# Designing a minibinder for a bacterial putative lactoylglutathione lyase-related enzyme

Target, a putative bacterial enzyme related to lactoylglutathione lyase: MRPTTASPCITTKRVGETRDFYIRHFGARATFDCGWFVSLDLGAGLSLQFMEPQGEQPSCNTAGLTYNFCVEDVDGEHRLMTAAGLVPVMPIEDHPWGDRGFAVQDPNGVVLYVYANREPSAEFRQFYAPQAIDDR

Starting binder, 82 residues: GLSRVEKLQAQLADIEGKIEMLQKILKELQKQLAAAEDDGDEDAARELRRQVDDVKHIIFGLELAYAQQAKKLQKAIEAENN

Predicted starting complex, target first:
Amino acid sequence: MRPTTASPCITTKRVGETRDFYIRHFGARATFDCGWFVSLDLGAGLSLQFMEPQGEQPSCNTAGLTYNFCVEDVDGEHRLMTAAGLVPVMPIEDHPWGDRGFAVQDPNGVVLYVYANREPSAEFRQFYAPQAIDDR
Amino acid sequence: GLSRVEKLQAQLADIEGKIEMLQKILKELQKQLAAAEDDGDEDAARELRRQVDDVKHIIFGLELAYAQQAKKLQKAIEAENN
Repeated sequence: MRPTTASPCITTKRVGETRDFYIRHFGARATFDCGWFVSLDLGAGLSLQFMEPQGEQPSCNTAGLTYNFCVEDVDGEHRLMTAAGLVPVMPIEDHPWGDRGFAVQDPNGVVLYVYANREPSAEFRQFYAPQAIDDR
Repeated sequence: GLSRVEKLQAQLADIEGKIEMLQKILKELQKQLAAAEDDGDEDAARELRRQVDDVKHIIFGLELAYAQQAKKLQKAIEAENN
């Protein structure tokens, strides 16, 4: 299988609050919104979906769920998000595995890791497949 | 409050109403898509194709949820009659 797109759909009672969070902080645009289901476009082929539980469906368990967002200017994004009142759950810093990033949480507890690529340490370079560093 | 059977009946009615609403939305989106294609408005057509596909996918998920809830209702009715 070679899908042309993929998007997570999170079952949540907080559809409207989640929509507003991604519009405000991630520049999302709602491409479909009927109140209990929302599809968001974040650009670059990235989309997220949120839907209320139907019947006896449980809300999602987001413990351990992380989305990774590679951005051009991670320091700028950090300043904008903190100025808007978001408190990072992981502070912005350089990491030896080859990025600079920070994390916030969405209203459902999903961890949103926002980063930019950096040169990995010599120790971590050994774990990259050949040419993988050049391809990022 | 509501009995188990009454709760399940209300949930099925809610899911059915959502399917009906989305079927009406799908018909309207398909009309808009046809008009955009006739006008040669490729930006609008591409957006509308994506919306049509999204709505079809949601309807399929709701039909699955409906079938699952209908099975629970049948079991609950059998439990009350025994």

The site on the target combines strand residues (R29, T31, F32, F37, S39, Q49 and M51) with loop residues (S7, C34, W36 and the stretch from Q54 to Q57). The binder meets it with two helices. All structures here are predictions, and every effect on binding is computed from them rather than measured.

Each candidate is built on, and compared with, the working design, meaning the best one so far. Residues belong to the binder unless marked as the target's.

## Around the target's W36 and T31

The first candidate combines K18M in helix 1 with A65V in helix 2, and the model finds it far less likely to bind. K18 lies against target W36 and hydrogen-bonds to target Q54, while A65 only grazes target Q54 and Q57. Methionine cannot replace lysine's polar tip, and valine may crowd the loop. With no reliable pose for the mutant, both explanations are guesses.

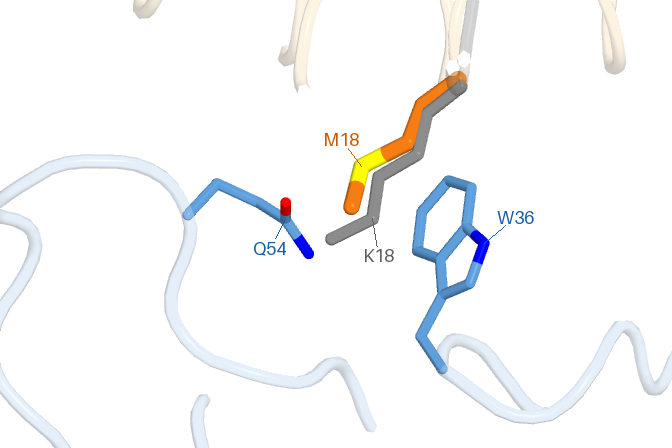
K18M near target W36 and Q54, with the old side chain in gray, the new one in orange and target residues in blue. Each close-up shows one of several predicted models, with close polar atoms joined by dashes; the text goes by what most predictions agree on, which may be fewer bonds.

I15L, L62E and A65N together also make binding much less likely in the model. I15 and A65 sit at the fringe of the target loop, but L62 packs against target W36, M51 and Q54. A carboxylate in that largely nonpolar spot is the natural suspect, though this candidate also has no dependable pose. The starting binder remains the working design.

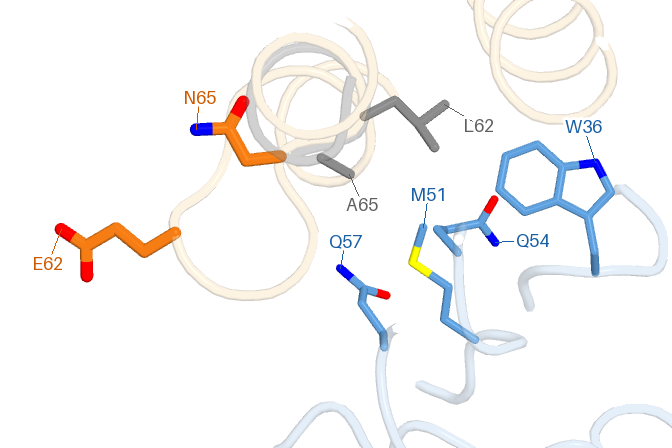
L62E and A65N, laid onto the earlier design's pose, with target W36, M51, Q54 and Q57.

Q51N, in helix 2, leaves the predicted chance of binding about the same. The shorter amide still hydrogen-bonds to the backbone of target T31, so either length seems to serve. Meanwhile, I25 gains a contact with target F32 and I58 loses one. The mutation is not kept.

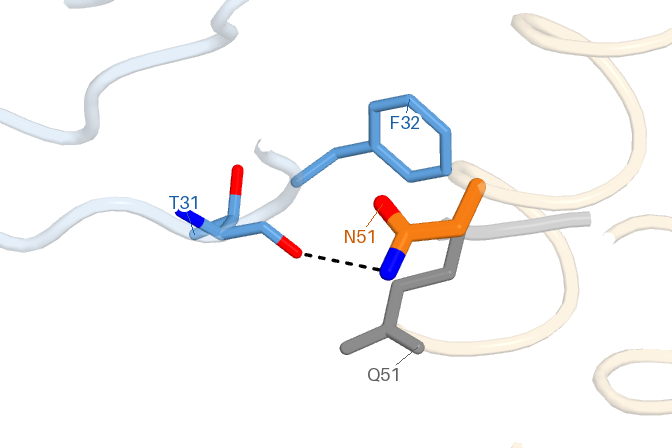
Q51N with target T31 and F32.

With M21W and R50Q, the binder is more likely to bind, by the model. In helix 1, M21 rests on target W36, whereas the larger tryptophan reaches target C34. In helix 2, R50 holds a positive charge close to target R29, and neutral glutamine packs on target T31 instead. Q69 also picks up contact with target E56. Reduced repulsion and new packing could both contribute. This becomes the working design.

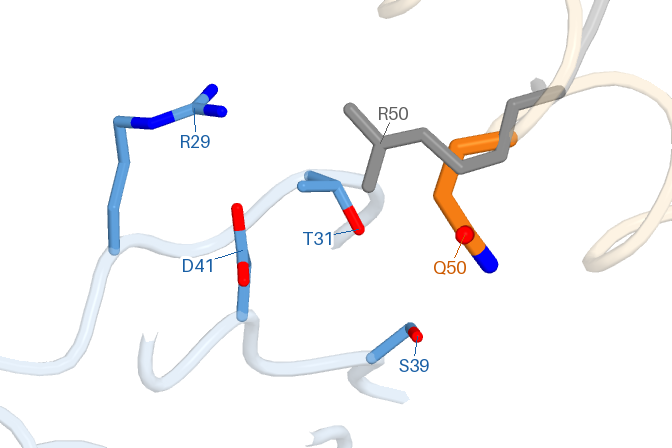
R50Q with target R29, T31, S39 and D41.

## The target's 54–57 loop and F32

Q11R, A65I and K72S lower the modelled likelihood of binding. R11 keeps glutamine's contact with target G55 and adds a salt bridge to target E56, while I65 packs on target Q54 and Q57, which alanine only brushes. However, S72 gives up lysine's salt bridge to target E56, and L62 loses contact with target M51. The new contacts apparently fail to cover those losses, and the set is dropped.

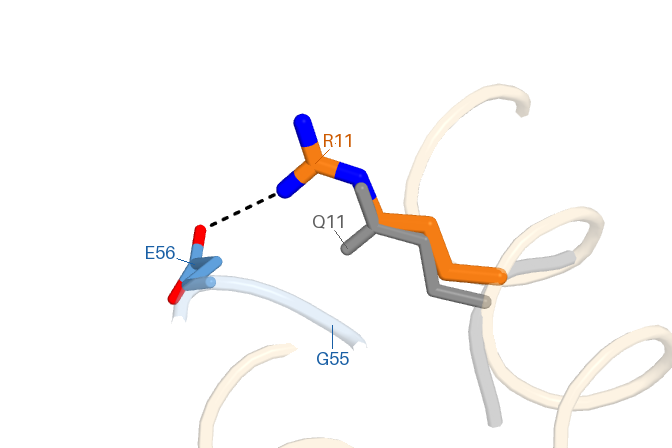
Q11R with target G55 and E56.

Next comes L22I in helix 1, which the model rates as more likely to bind. Leucine touches target W36, while isoleucine, branched closer to the backbone, touches target F32. Helix 2 gains contacts too: H57 with target Q49, A65 with target Q54, and a hydrogen bond from Q68 to target Q57. The benefit may therefore come from a small adjustment in how the whole binder sits. I22 joins the working design.

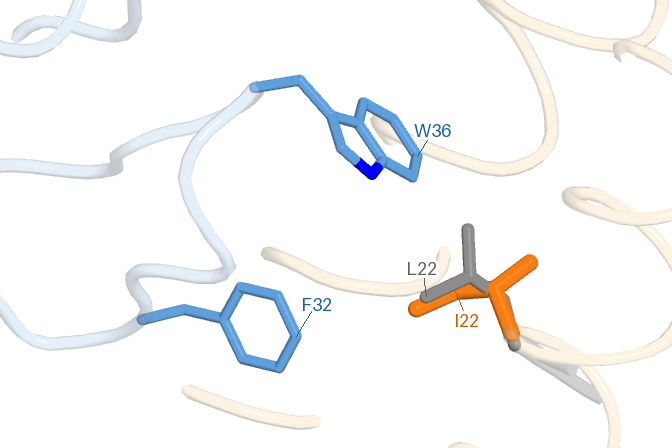
L22I with target F32 and W36.

K75E makes no real difference to predicted binding. Neither lysine nor glutamate at this helix 2 position has a lasting contact with the target, which probably explains why a full charge reversal is tolerated. K75 stays.

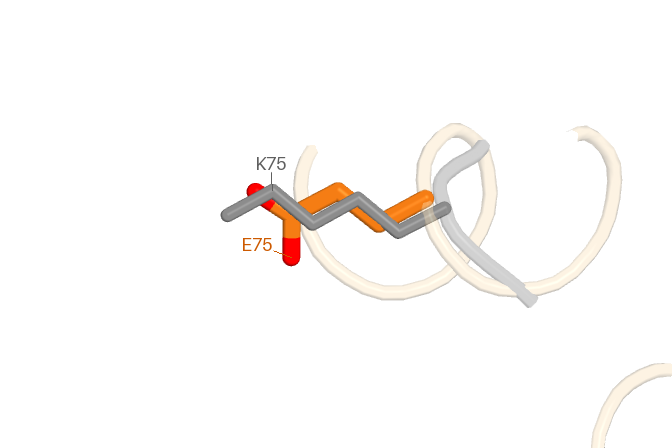
K75E, with no target residue close enough to draw.

A candidate carrying I25M, D53S and V55T comes out far less likely to bind in the model. M25 packs on target F32, which I25 only skims, but T55 nearly loses valine's contact with that ring. Position 53 stays clear of the target. I22 shifts from target F32 to target W36, and both Q50 and Q51 let go of target T31. Swapping a methyl for a hydroxyl beside an aromatic ring may loosen this region, though V55T is not tested alone. None of the three is kept.

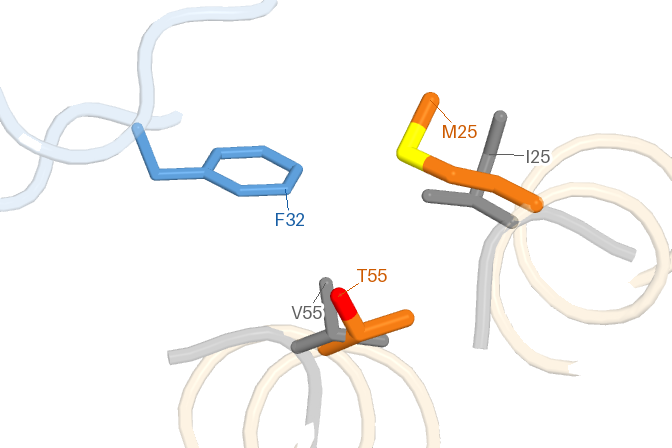
I25M and V55T with target F32.

For Q50L, L62V and Q69E, the computed prospect of binding also falls sharply. L50 loses glutamine's contact with target T31. The shorter V62 retains target W36 but no longer reaches target M51 or Q54. E69 preserves glutamine's contact with target G55 and its hydrogen bond to the backbone of target E56, yet brings a negative charge up against that glutamate. Q51 also loses its hydrogen bond, and D54 its packing on target F32 and S39. Any of the three mutations could be responsible, and all are discarded.

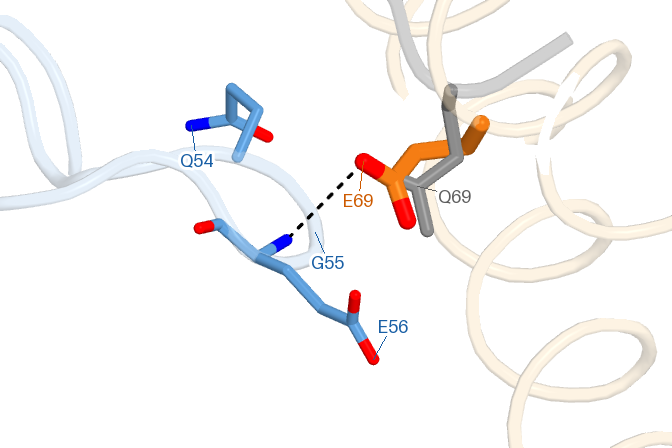
Q69E with target Q54, G55 and E56.

## Helix 2 and the target's strands

I22L, H57N and I58G yield a design that the model considers more likely to bind. The restored L22 now touches both target F32 and W36, where I22 touches only the former. N57 still packs on target Q49, without histidine's hydrogen bond. G58 gives up isoleucine's packing on target F32, W36 and F37, and only just reaches target F37 and M51.

The contacts alone don't explain the gain, and glycine usually destabilizes a helix. Perhaps removing bulk lets the helix settle more comfortably against the target. All three mutations enter the working design.

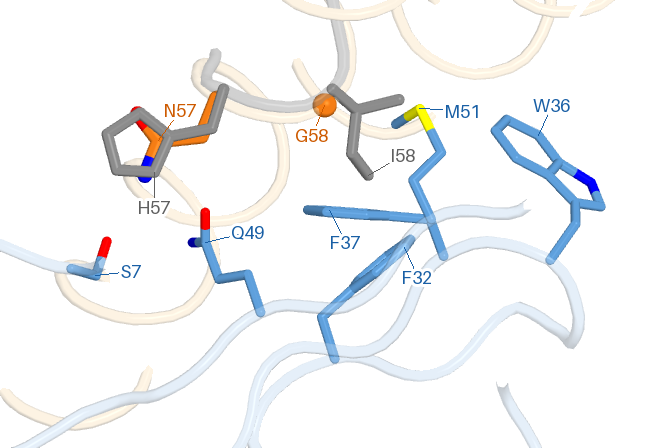
I58G and H57N with target S7, F32, W36, F37, Q49 and M51.

On this new background, K75E again leaves the modelled odds of binding essentially unchanged. The position still makes no steady contact with the target, and lysine is retained.

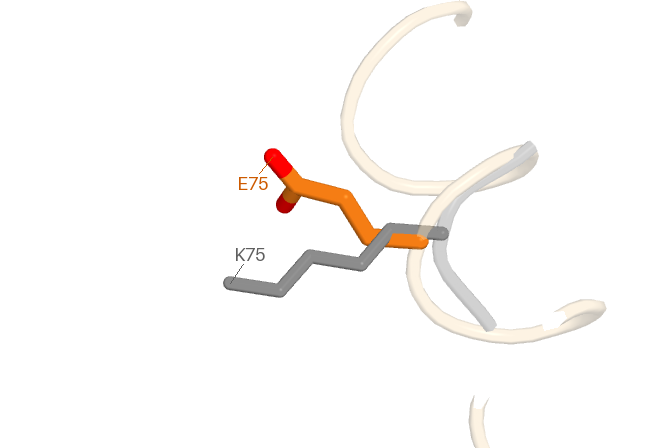
K75E in the updated working design, with no target residue near enough to show.

R4Y, D54S and Q69F produce a binder much less likely to bind, according to the model. Y4 loses arginine's salt bridge to target E56, and K72 loses its own as well. F69 spreads over target Q54, G55 and Q57 but cannot make glutamine's hydrogen bond to the backbone of target E56. S54 keeps aspartate's hydrogen bonds to target T31 and S39, without its packing on target F32 and S39.

Q50 gains hydrogen bonds to target R29 and D41, apparently too little to compensate. Losing three polar links to target E56 is a plausible cause, as is the change at position 54. The working design stands.

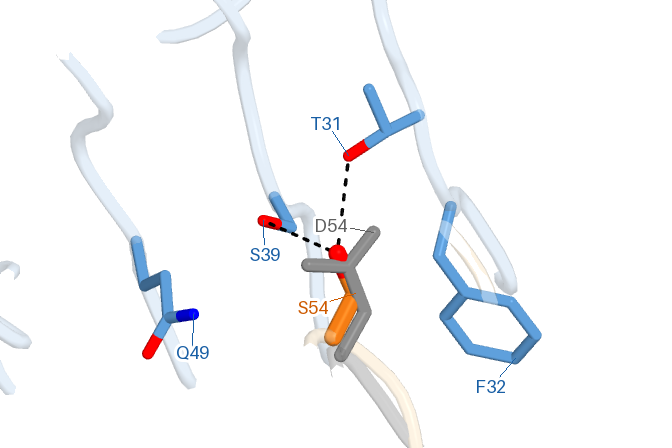
D54S with target T31, F32, S39 and Q49.

Predicted binding is about as likely with D53S and L64Y as without them. Neither helix 2 position holds a contact with the target, before or after. This suggests that D53S was not the main problem when it accompanied I25M and V55T. The pair is not adopted.

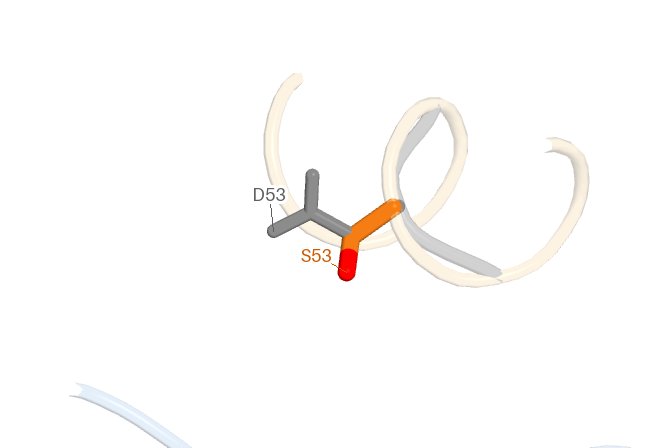
D53S, with no target residue within drawing range.

D54N on its own makes the binder less likely to bind, by the model. Asparagine keeps the hydrogen bonds to target T31 and S39 and the packing on target F32 and S39, so no missing contact accounts for the drop. A charged carboxylate may simply accept hydrogen bonds from the target's hydroxyl groups better than a neutral amide does. That would also fit the candidate containing D54S. Aspartate stays.

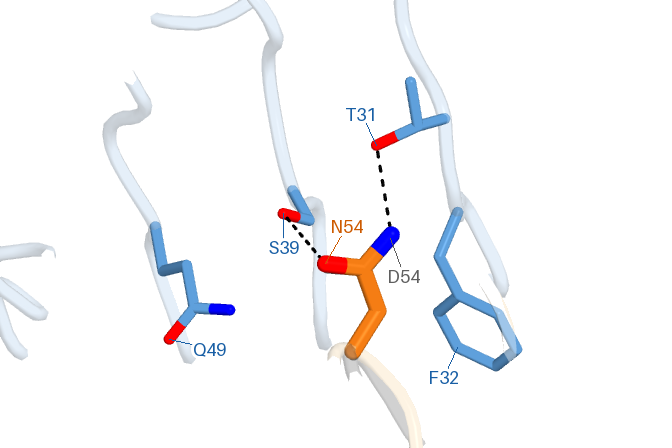
D54N with target T31, F32, S39 and Q49.

## The edges of the interface

The model sees Q32E as neither more nor less likely to bind. This helix 1 position has no stable contact with the target as either residue, so the added charge presumably has little to act on. The working design keeps Q32.

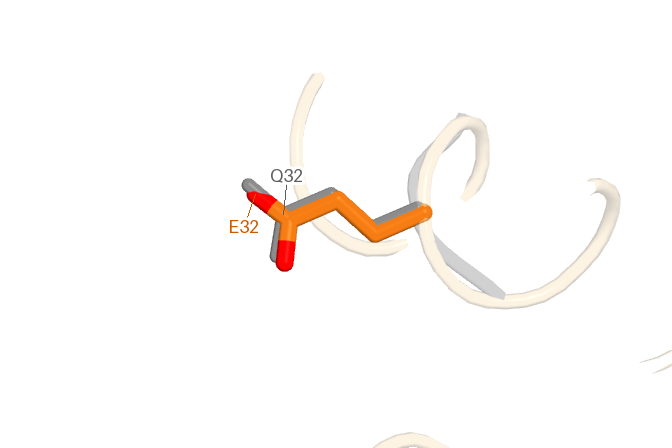
Q32E, with no target residue close enough to appear.

L8I, G58S and K72E together reduce the predicted likelihood of binding. I8 loses leucine's faint contact with target E56. S58 packs on target F37, which glycine hardly reaches, while L62 loses target M51. E72 replaces a salt bridge to target E56 with two neighboring negative charges, and Q69 loses its backbone hydrogen bond there. The charge reversal is the most obvious liability, but the added bulk at position 58 may matter too. These mutations are left out.

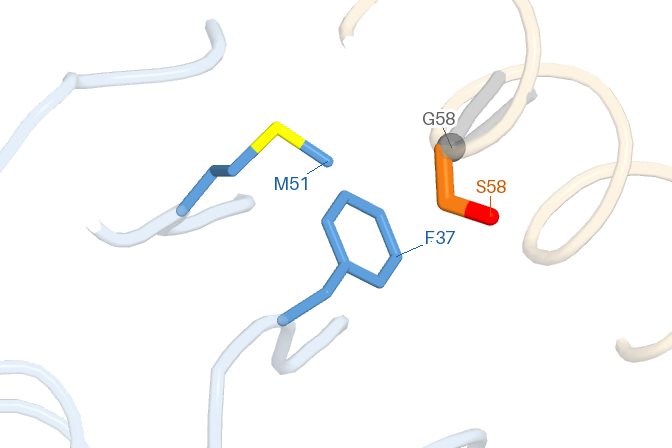
G58S with target F37 and M51.

## What this target wants

The best design overall is the one produced by I22L, H57N and I58G: GLSRVEKLQAQLADIEGKIEWLQKILKELQKQLAAAEDDGDEDAARELRQQVDDVKNGIFGLELAYAQQAKKLQKAIEAENN

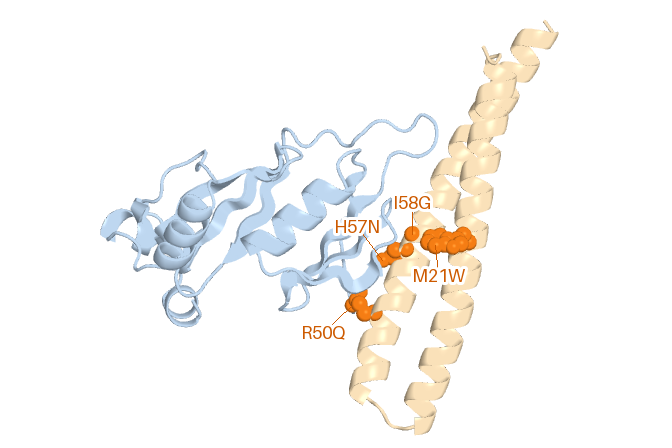
The final complex, with the target in pale blue, the binder in pale orange and the side chains that differ from the start as orange spheres.

It differs from the start by M21W, R50Q, H57N and I58G. The model gives it a confident interface and finds it far more likely to bind than the starting binder.

The predictions favor nonpolar cover over the target's aromatic patch: W21 on target C34 and W36, L22 and V55 on target F32, and L62 across target W36, M51 and Q54. K18 adds packing on target W36 and a hydrogen bond to target Q54. Candidates that shorten or charge L62, or make V55 polar, fare much worse, always alongside other mutations. Position 58 works as glycine, so filling every space is not required.

Along the target's strands, the model prefers aspartate at 54 to bond with target T31 and S39, a preference supported by a single mutation. It accepts either amide at 51 for the backbone of target T31. Neutral Q50 near target R29 and N57 against target Q49 both belong to favored combinations.

At the target's loop, the predictions favor positive R4 and K72 around target E56, with Q69 bonding to its backbone. Every candidate that enlarges A65 or places an acid at 69 or 72 does worse, though none isolates those changes. The substitutions tried at 32, 53, 64 and 75, away from the target, offer no predicted gain.